A surface made mostly of loops poses a mixed chemical problem: its exposed backbone needs hydrogen-bond partners, while the prolines and aromatic rings alongside need nonpolar cover. The target here, a bacterial DUF2284 domain-containing protein, presents such a surface to a 67-residue helical minibinder. All structures and binding outcomes below are computed predictions, not laboratory measurements.

Target sequence: MIDDKNALSLFEEMRKVATKEKALVEVINPSDIEVRESVRLKCLIPLCEYYGVCRLCPPHLPPLSEIRAALRFYHVGVLVALKFPLSEVDLEKFHHDFSYELKLLDLVHRLENIAQSAGCREAIGLVVGGCKLCPTCAPPDEPCLHPYKARPSPEGLGIDIMGLALKSGLIVQWPPKESVVLIGLILF

Starting binder: SEEERKKIMGEIAKEQVGKLLQEYVETGDKKAYRAAAKLADDASENIDADSYYDLRQMHIKAYRAVQ

Predicted starting complex, target first:
């Protein structure tokens, strides 16, 4: 469905939206995405506080083999980065104030909608970190309270998002010095 | 002020959700847990960031205590 001219046009539209939010964007080829068991393993060792608790965190996500298979159907990826200089934010307050992650989620939803409206009906957005849409996540065996807004993280899907960001040039070094970076990914 | 209002609403939410989460911990009753989740979600836009964080910590603790 999507060809190179249409993909470039969609990316330019996405860039305009992201720029208004002072976000950085970069196009990637989905074939460059690496899904690694070692990335998924870091959700368990050391134990993340969300592991098993949040419905969009391991072990409630599909096996990595299914993730790898699904990625073959996407033609374009767009990385999105919001940077917050440490000179401007307190790291402890940053990690306790989920509005920063929700700001990225809102942006990712808007970019996802651009692709969907152009006919990429399987377009999907991913946002680093555990889902923060509600204070209390519904039990993983029950319906999500925000089924149309909730998105998993690339890390939960085993995607090496940091490596991808470095390879694309979106980030020049990892970990970033003097900033905190929140990364999203749109596939379409 | 809006900040003071959100802090007050945050304390109210933590008290109400806390009661439901305690019922869940004591009985294993998923209805109490669902009510807690719905109440917390309904309050979420009207509470301060610290209360939001506290509610998540309360949730994690209660959920794991029952598992």

At the start, the binder's helix 2 lies along the target loop from C134 to H146. Helix 3 meets the same loop around target P135 and also reaches the target segments L47 to V53 and H96 to F98. Each round edits the current lead, the best binder so far, which is initially the starting design.

Round 1 makes A37R and Y52W, and predicted affinity is about unchanged. On helix 2, the arginine keeps alanine's contact with target T136, hydrogen-bonds to its backbone and reaches target A138. On helix 3, tryptophan covers target F98, C134 and P135 as tyrosine does, but gives up the bonds to the backbone of target K132 and C134. Gains and losses may cancel, and the starting design stays the lead.

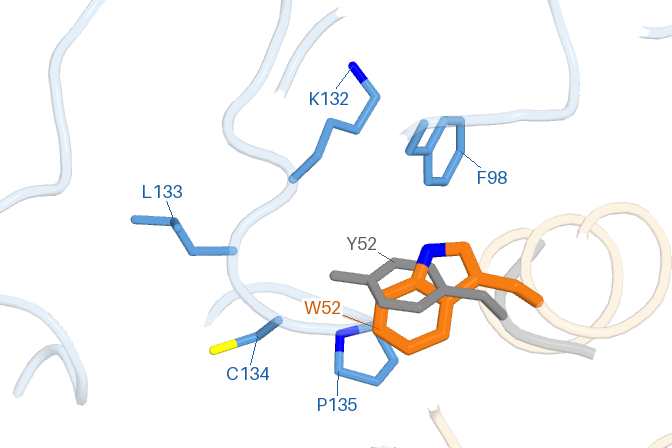
Y52W beside target F98, K132, C134 and P135, with the old side chain gray, the new one orange and target residues blue. In every panel, a dashed line is a polar contact in that particular model; the text follows the consensus of the predictions, so the two can differ.

Round 2 tries Y53Q, R56H and H59L, all on helix 3, and predicted affinity is much lower. In the current lead, Y53 hydrogen-bonds to target H96, H59 rests against target T136 and C137, and R56 lies against target Y50 and F98 while bonding to the backbone of target C131 and C134. Histidine is probably too short to do the arginine's job. The variant has no reliable modelled pose, however, so this is an inference from the old contacts alone.

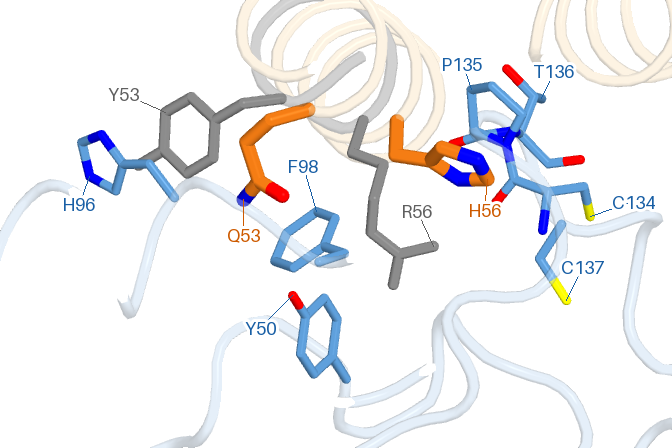
R56H and Y53Q, overlaid on the earlier pose, near target Y50, H96, F98 and C134.

Round 3 combines Y33F with R56H and H59L, and is predicted to weaken binding greatly. The lead's Y33, on helix 2, bonds to the backbone of target C137, presumably through the hydroxyl that phenylalanine lacks. No dependable pose emerges. Since binder Y53 is intact this time, suspicion falls on the edits shared with round 2.

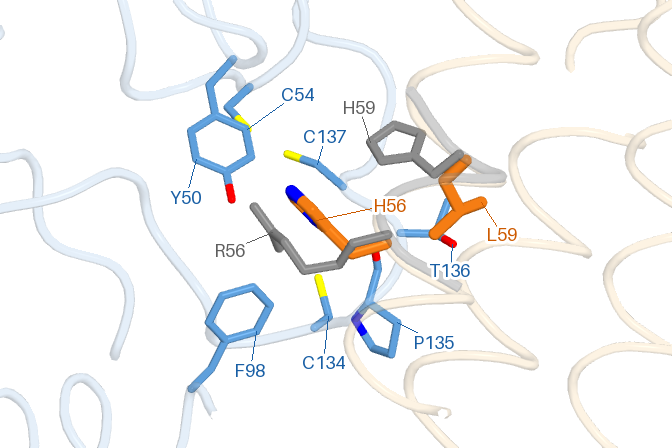
R56H and H59L, overlaid on the earlier pose, near target Y50, F98, T136 and C137.

Round 4 introduces K38Y and H59Q, and the variant is predicted to bind more tightly. On helix 2, K38 has no steady partner, whereas tyrosine leans against target L145. Glutamine at 59 keeps histidine's contacts with target T136 and C137, adds target V53 and hydrogen-bonds to the C137 backbone. A ring suits a leucine surface and a flexible amide suits an exposed peptide group, so either edit could be responsible. Both are carried forward in the new lead.

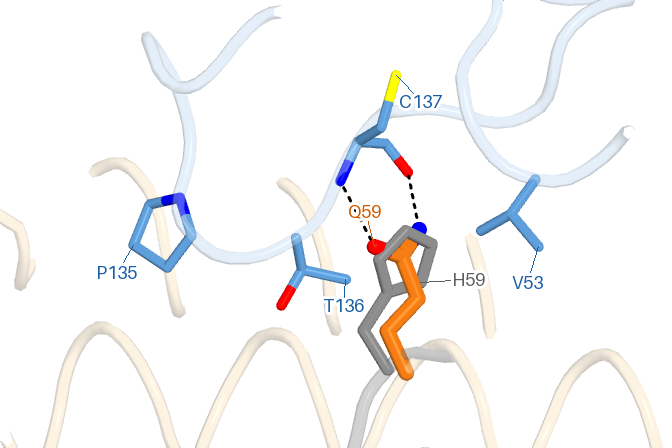
H59Q among target V53, P135, T136 and C137.

Round 5 brings R56V and Q57M to helix 3, a pair expected to hurt badly. The variant cannot be placed with confidence. In the lead, Q57 only grazes target E49, so the likelier cause is the loss of R56: valine has neither the reach nor the side-chain donors to engage the backbone of target C131 and C134.

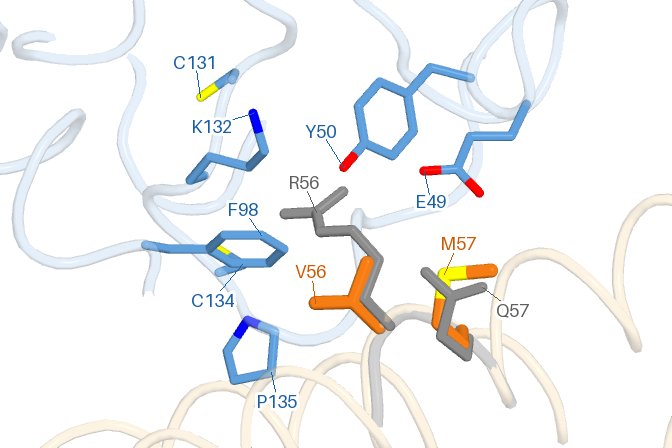
R56V and Q57M, superimposed on the earlier pose, with target E49, Y50, C131 and C134.

Round 6, with Y53G, R56N and R64F, underperforms the current lead by a wide margin in silico. Glycine removes the ring that meets target H96 and F98, and asparagine shortens position 56. Phenylalanine cannot replace the hydrogen bonds from R64, near the end of helix 3, to the backbone of target E49 and Y51. The new pose is uncertain, plausibly because support disappears all along the helix.

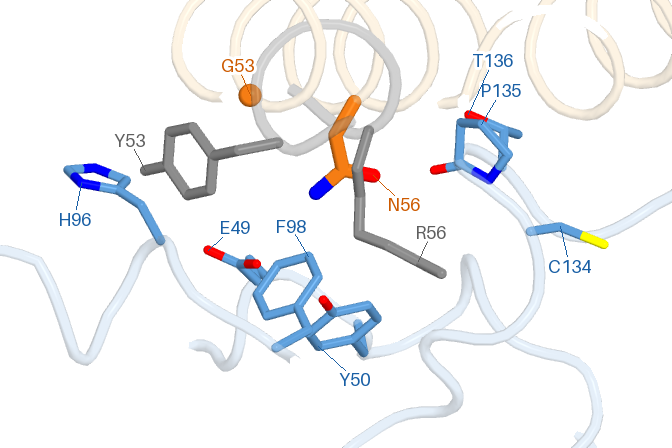
R56N and Y53G with target Y50, H96, F98 and C134.

Round 7 makes D41K, Y53E and R56Y, and predicted affinity falls steeply. The lead's D41, on helix 2, hydrogen-bonds to target H146, and lysine reverses its charge. Glutamate puts a charge where a ring meets target F98, while tyrosine at 56 offers bulk without arginine's fan of donors. Without a trustworthy pose, these remain possible explanations only.

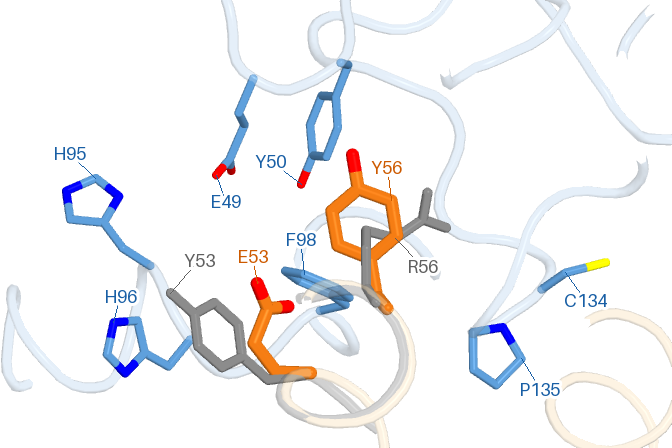
R56Y and Y53E, laid over the earlier pose, near target Y50, H96, F98 and P135.

Round 8 tests R34M, D41A and A49L, and the result is predicted to bind far more weakly. Methionine cannot keep the salt bridge from R34, on helix 2, to target E142, and alanine cannot keep the bond to target H146. On helix 3, leucine adds greasy bulk where A49 sits against target D97. The modelled complex is unreliable, and the blame cannot be divided.

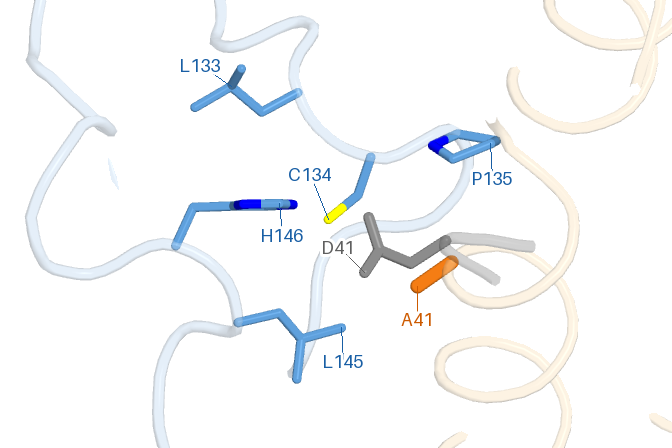
D41A beside target C134, L145 and H146.

Round 9 applies A37I, Y53R and L55R, which together are expected to hurt severely. In the lead, A37 fits against target T136, Y53 against target H96 and F98, and L55 against target P135. No clear new arrangement is predicted, but trading a ring and a leucine for charged arginines probably suits those largely nonpolar contacts poorly.

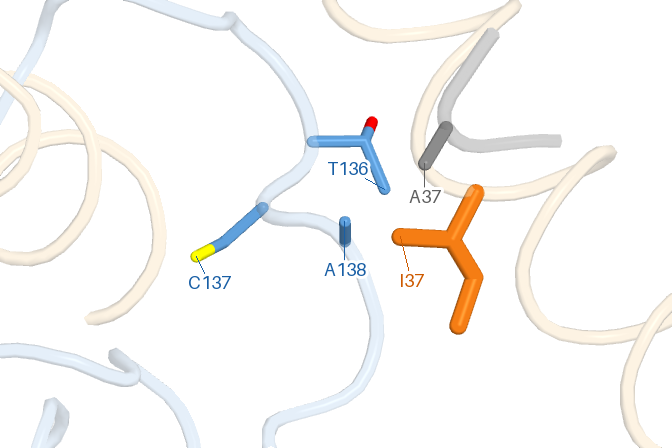
A37I, overlaid on the earlier pose, with target T136, C137 and A138.

Round 10 makes A40I, D50E and Y52K, and predicted affinity is higher. Isoleucine on helix 2 offers target P135 more nonpolar surface than alanine does. On helix 3, glutamate hydrogen-bonds to target H96, where the shorter aspartate has no steady contact. Lysine still touches target P135 but gives up tyrosine's contact with target F98 and its bonds to the target backbone from K132 to C134. Binder D41 also lets go of target L145 and H146. Given these losses, the contacts only partly explain the gain. This variant becomes the current lead.

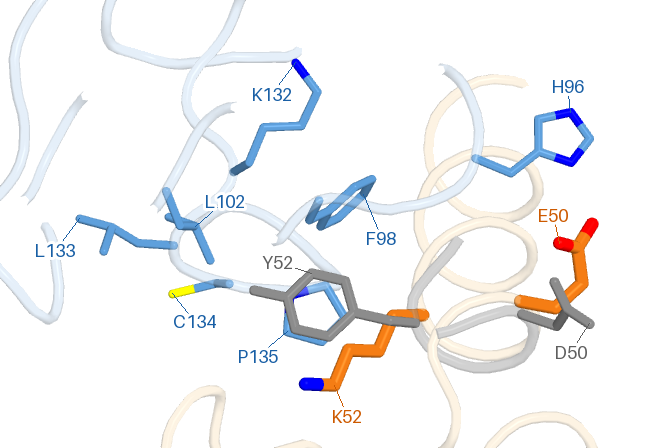
Y52K and D50E with target H96, F98, K132 and P135.

Round 11 pairs D42E with R56L and is predicted to weaken binding sharply. In the current lead it is D42, on helix 2, that bonds to target H146, and glutamate keeps the charge while adding length. Leucine could cover target Y50 and F98, but its side chain cannot bond to the backbone of target C131, C134 and P135. With no firm pose to inspect, the more drastic change at 56 is the stronger suspect.

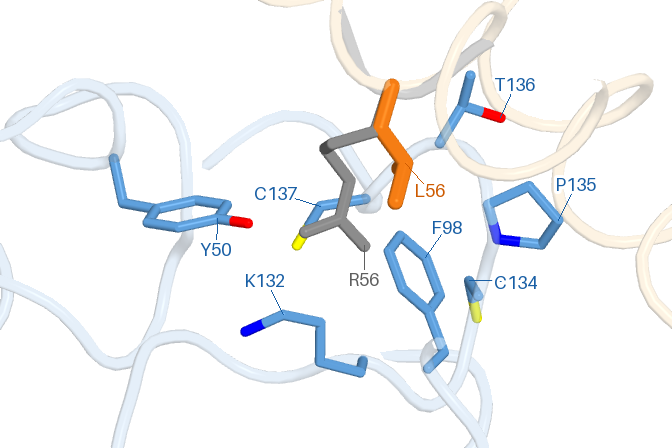
R56L, superimposed on the earlier pose, among target Y50, F98, C134 and P135.

Round 12 tries Y33Q, A49S and R64M, giving much lower predicted affinity. The edits remove a ring from target P139 and add a hydroxyl beside target D97. Methionine approaches arginine's length but cannot donate hydrogen bonds to the backbone of target C48, E49 and Y51. That loss may loosen the end of helix 3, though the variant's placement is unresolved.

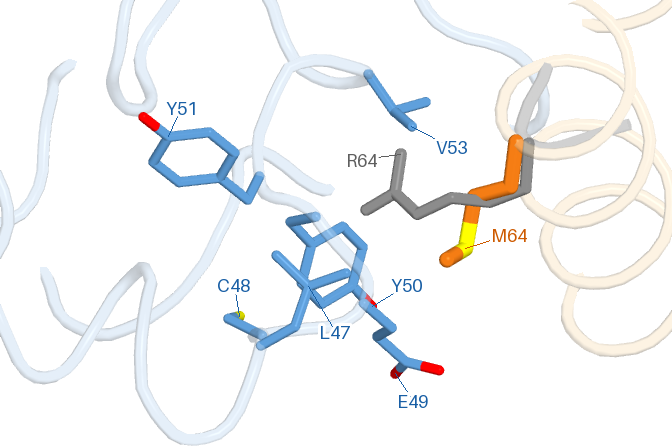
R64M, laid over the earlier pose, beside target L47, C48, E49 and Y51.

Round 13 introduces D42K and Y53Q, and the variant greatly underperforms in silico. Lysine cannot accept a hydrogen bond from target H146 as aspartate can, and glutamine offers target H96 no aromatic face. Either change could explain why no convincing complex is modelled.

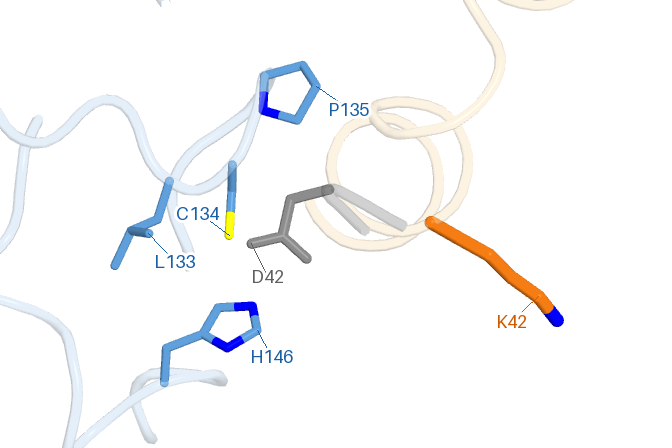
D42K, overlaid on the earlier pose, near target L133, C134 and H146.

Round 14 combines Y53R and Y63W, which are predicted to weaken binding by a large margin. The lead's Y63, on helix 3, nestles against target G52 and V53 and bonds to the G52 backbone. Tryptophan may be too broad for that spot, but the pose is uncertain, and losing the ring beside target H96 could be enough by itself.

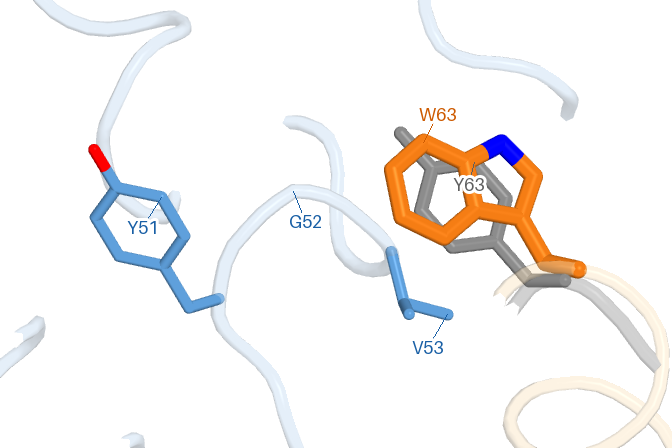
Y63W, superimposed on the earlier pose, with target Y51, G52 and V53.

Round 15 makes R34D, A49N and Y53L, and the design is predicted to bind much more weakly. Aspartate turns a salt bridge with target E142 into a likely repulsion. Asparagine adds bulk next to target D97, and leucine replaces the ring facing target H96. The prediction is too unsettled to show which matters most.

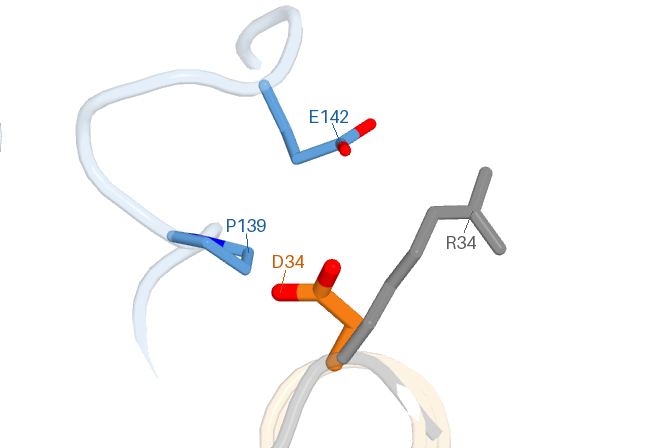
R34D, laid over the earlier pose, beside target P139 and E142.

Round 16 puts A36Q, A37P and D41A into helix 2, a set predicted to strengthen binding. The alanines at 36 and 37 hydrogen-bond to target T136 through their backbones. After the edits, Q36 both bonds to and rests against that threonine, and P37 fits against target T136, C137 and A138. Proline usually strains a helix, so its fit here may offset that cost. A41 touches target L145, where D41 has no steady partner, and binder R34 gains a salt bridge with target D141. Meanwhile, binder Y53 takes over from E50 in bonding to target H96.

D41A also appears in round 8, but with different companions and in a lead where the aspartate still bonds to target H146, so its effect may depend on context. All three edits pass into the current lead.

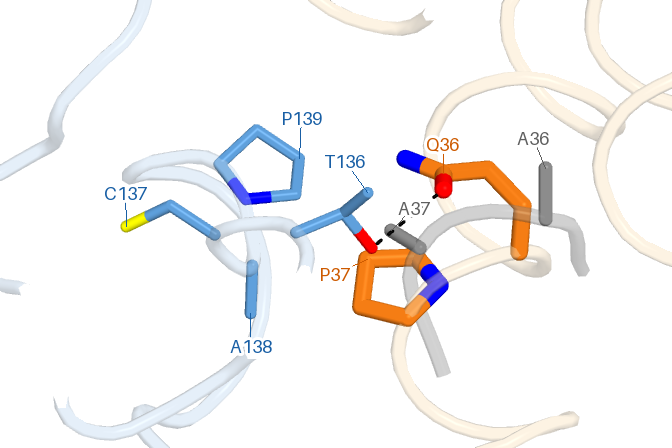
A37P and A36Q against target T136, C137, A138 and P139.

Round 17 tests E50R, Y53F and R64Q, and predicted affinity is far lower. The lead's E50 has no steady target contact, which points toward the other edits. Phenylalanine keeps the ring but lacks a hydroxyl for target H96, while glutamine is a shorter, neutral donor for the backbone of target C48, E49 and Y51. No reliable pose is available to distinguish these explanations.

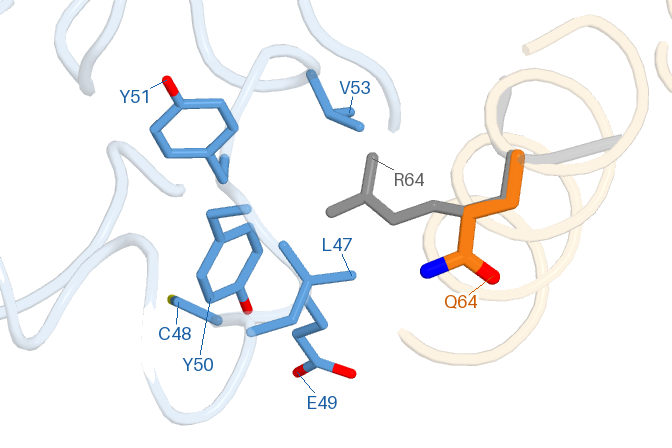
R64Q, overlaid on the earlier pose, near target C48, E49 and Y51.

The best design overall is the one from round 16, which far outperforms the start in silico and has a confidently predicted interface. It carries A36Q, A37P, K38Y, A40I, D41A, D50E, Y52K and H59Q.

Final binder: SEEERKKIMGEIAKEQVGKLLQEYVETGDKKAYRAQPYLIADASENIDAESKYDLRQMQIKAYRAVQ

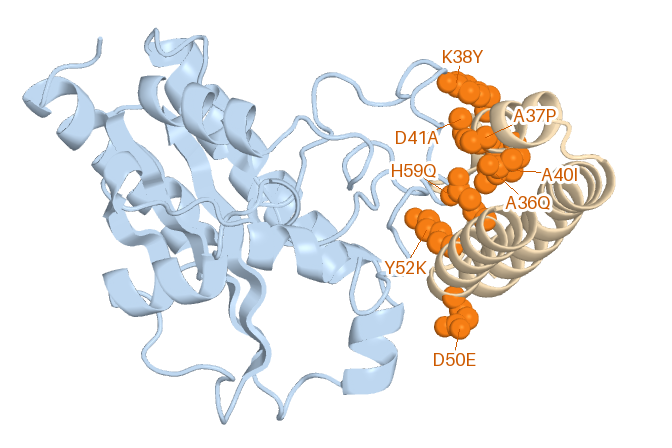
The whole final complex, with the target pale blue, the binder pale orange and the side chains that differ from the start as orange spheres.

For this target, the predictions favor a helix 3 that reaches exposed loop backbone with long hydrogen-bond donors. That means arginine at binder position 56 for target C131, C134 and P135, arginine at 64 for target C48, E49 and Y51, and glutamine at 59 for target C137. They also favor tyrosine at 53, offering target H96 both a ring and a hydroxyl, with binder I60 and Y63 covering the area around target V53.

On helix 2, the predictions favor close, mostly nonpolar contact with polar groups alongside. Binder I40 joins L55 of helix 3 over target P135, binder Q36 and P37 meet target T136, and binder Y38 and A41 cover target L145. Arginine at 34 complements the acidic target residues D141 and E142. Binder positions 37 and 52 appear to tolerate quite different side chains.

The clearest things to avoid are replacements of binder R56, Y53 or R64, since every variant lacking any of them has much lower predicted affinity. Removing the positive charge at binder position 34, altering D42 or putting a charge at 55 also looks risky. Because every round changes several residues at once, these preferences are inferences from combinations, and they are firmest where the same pattern recurs.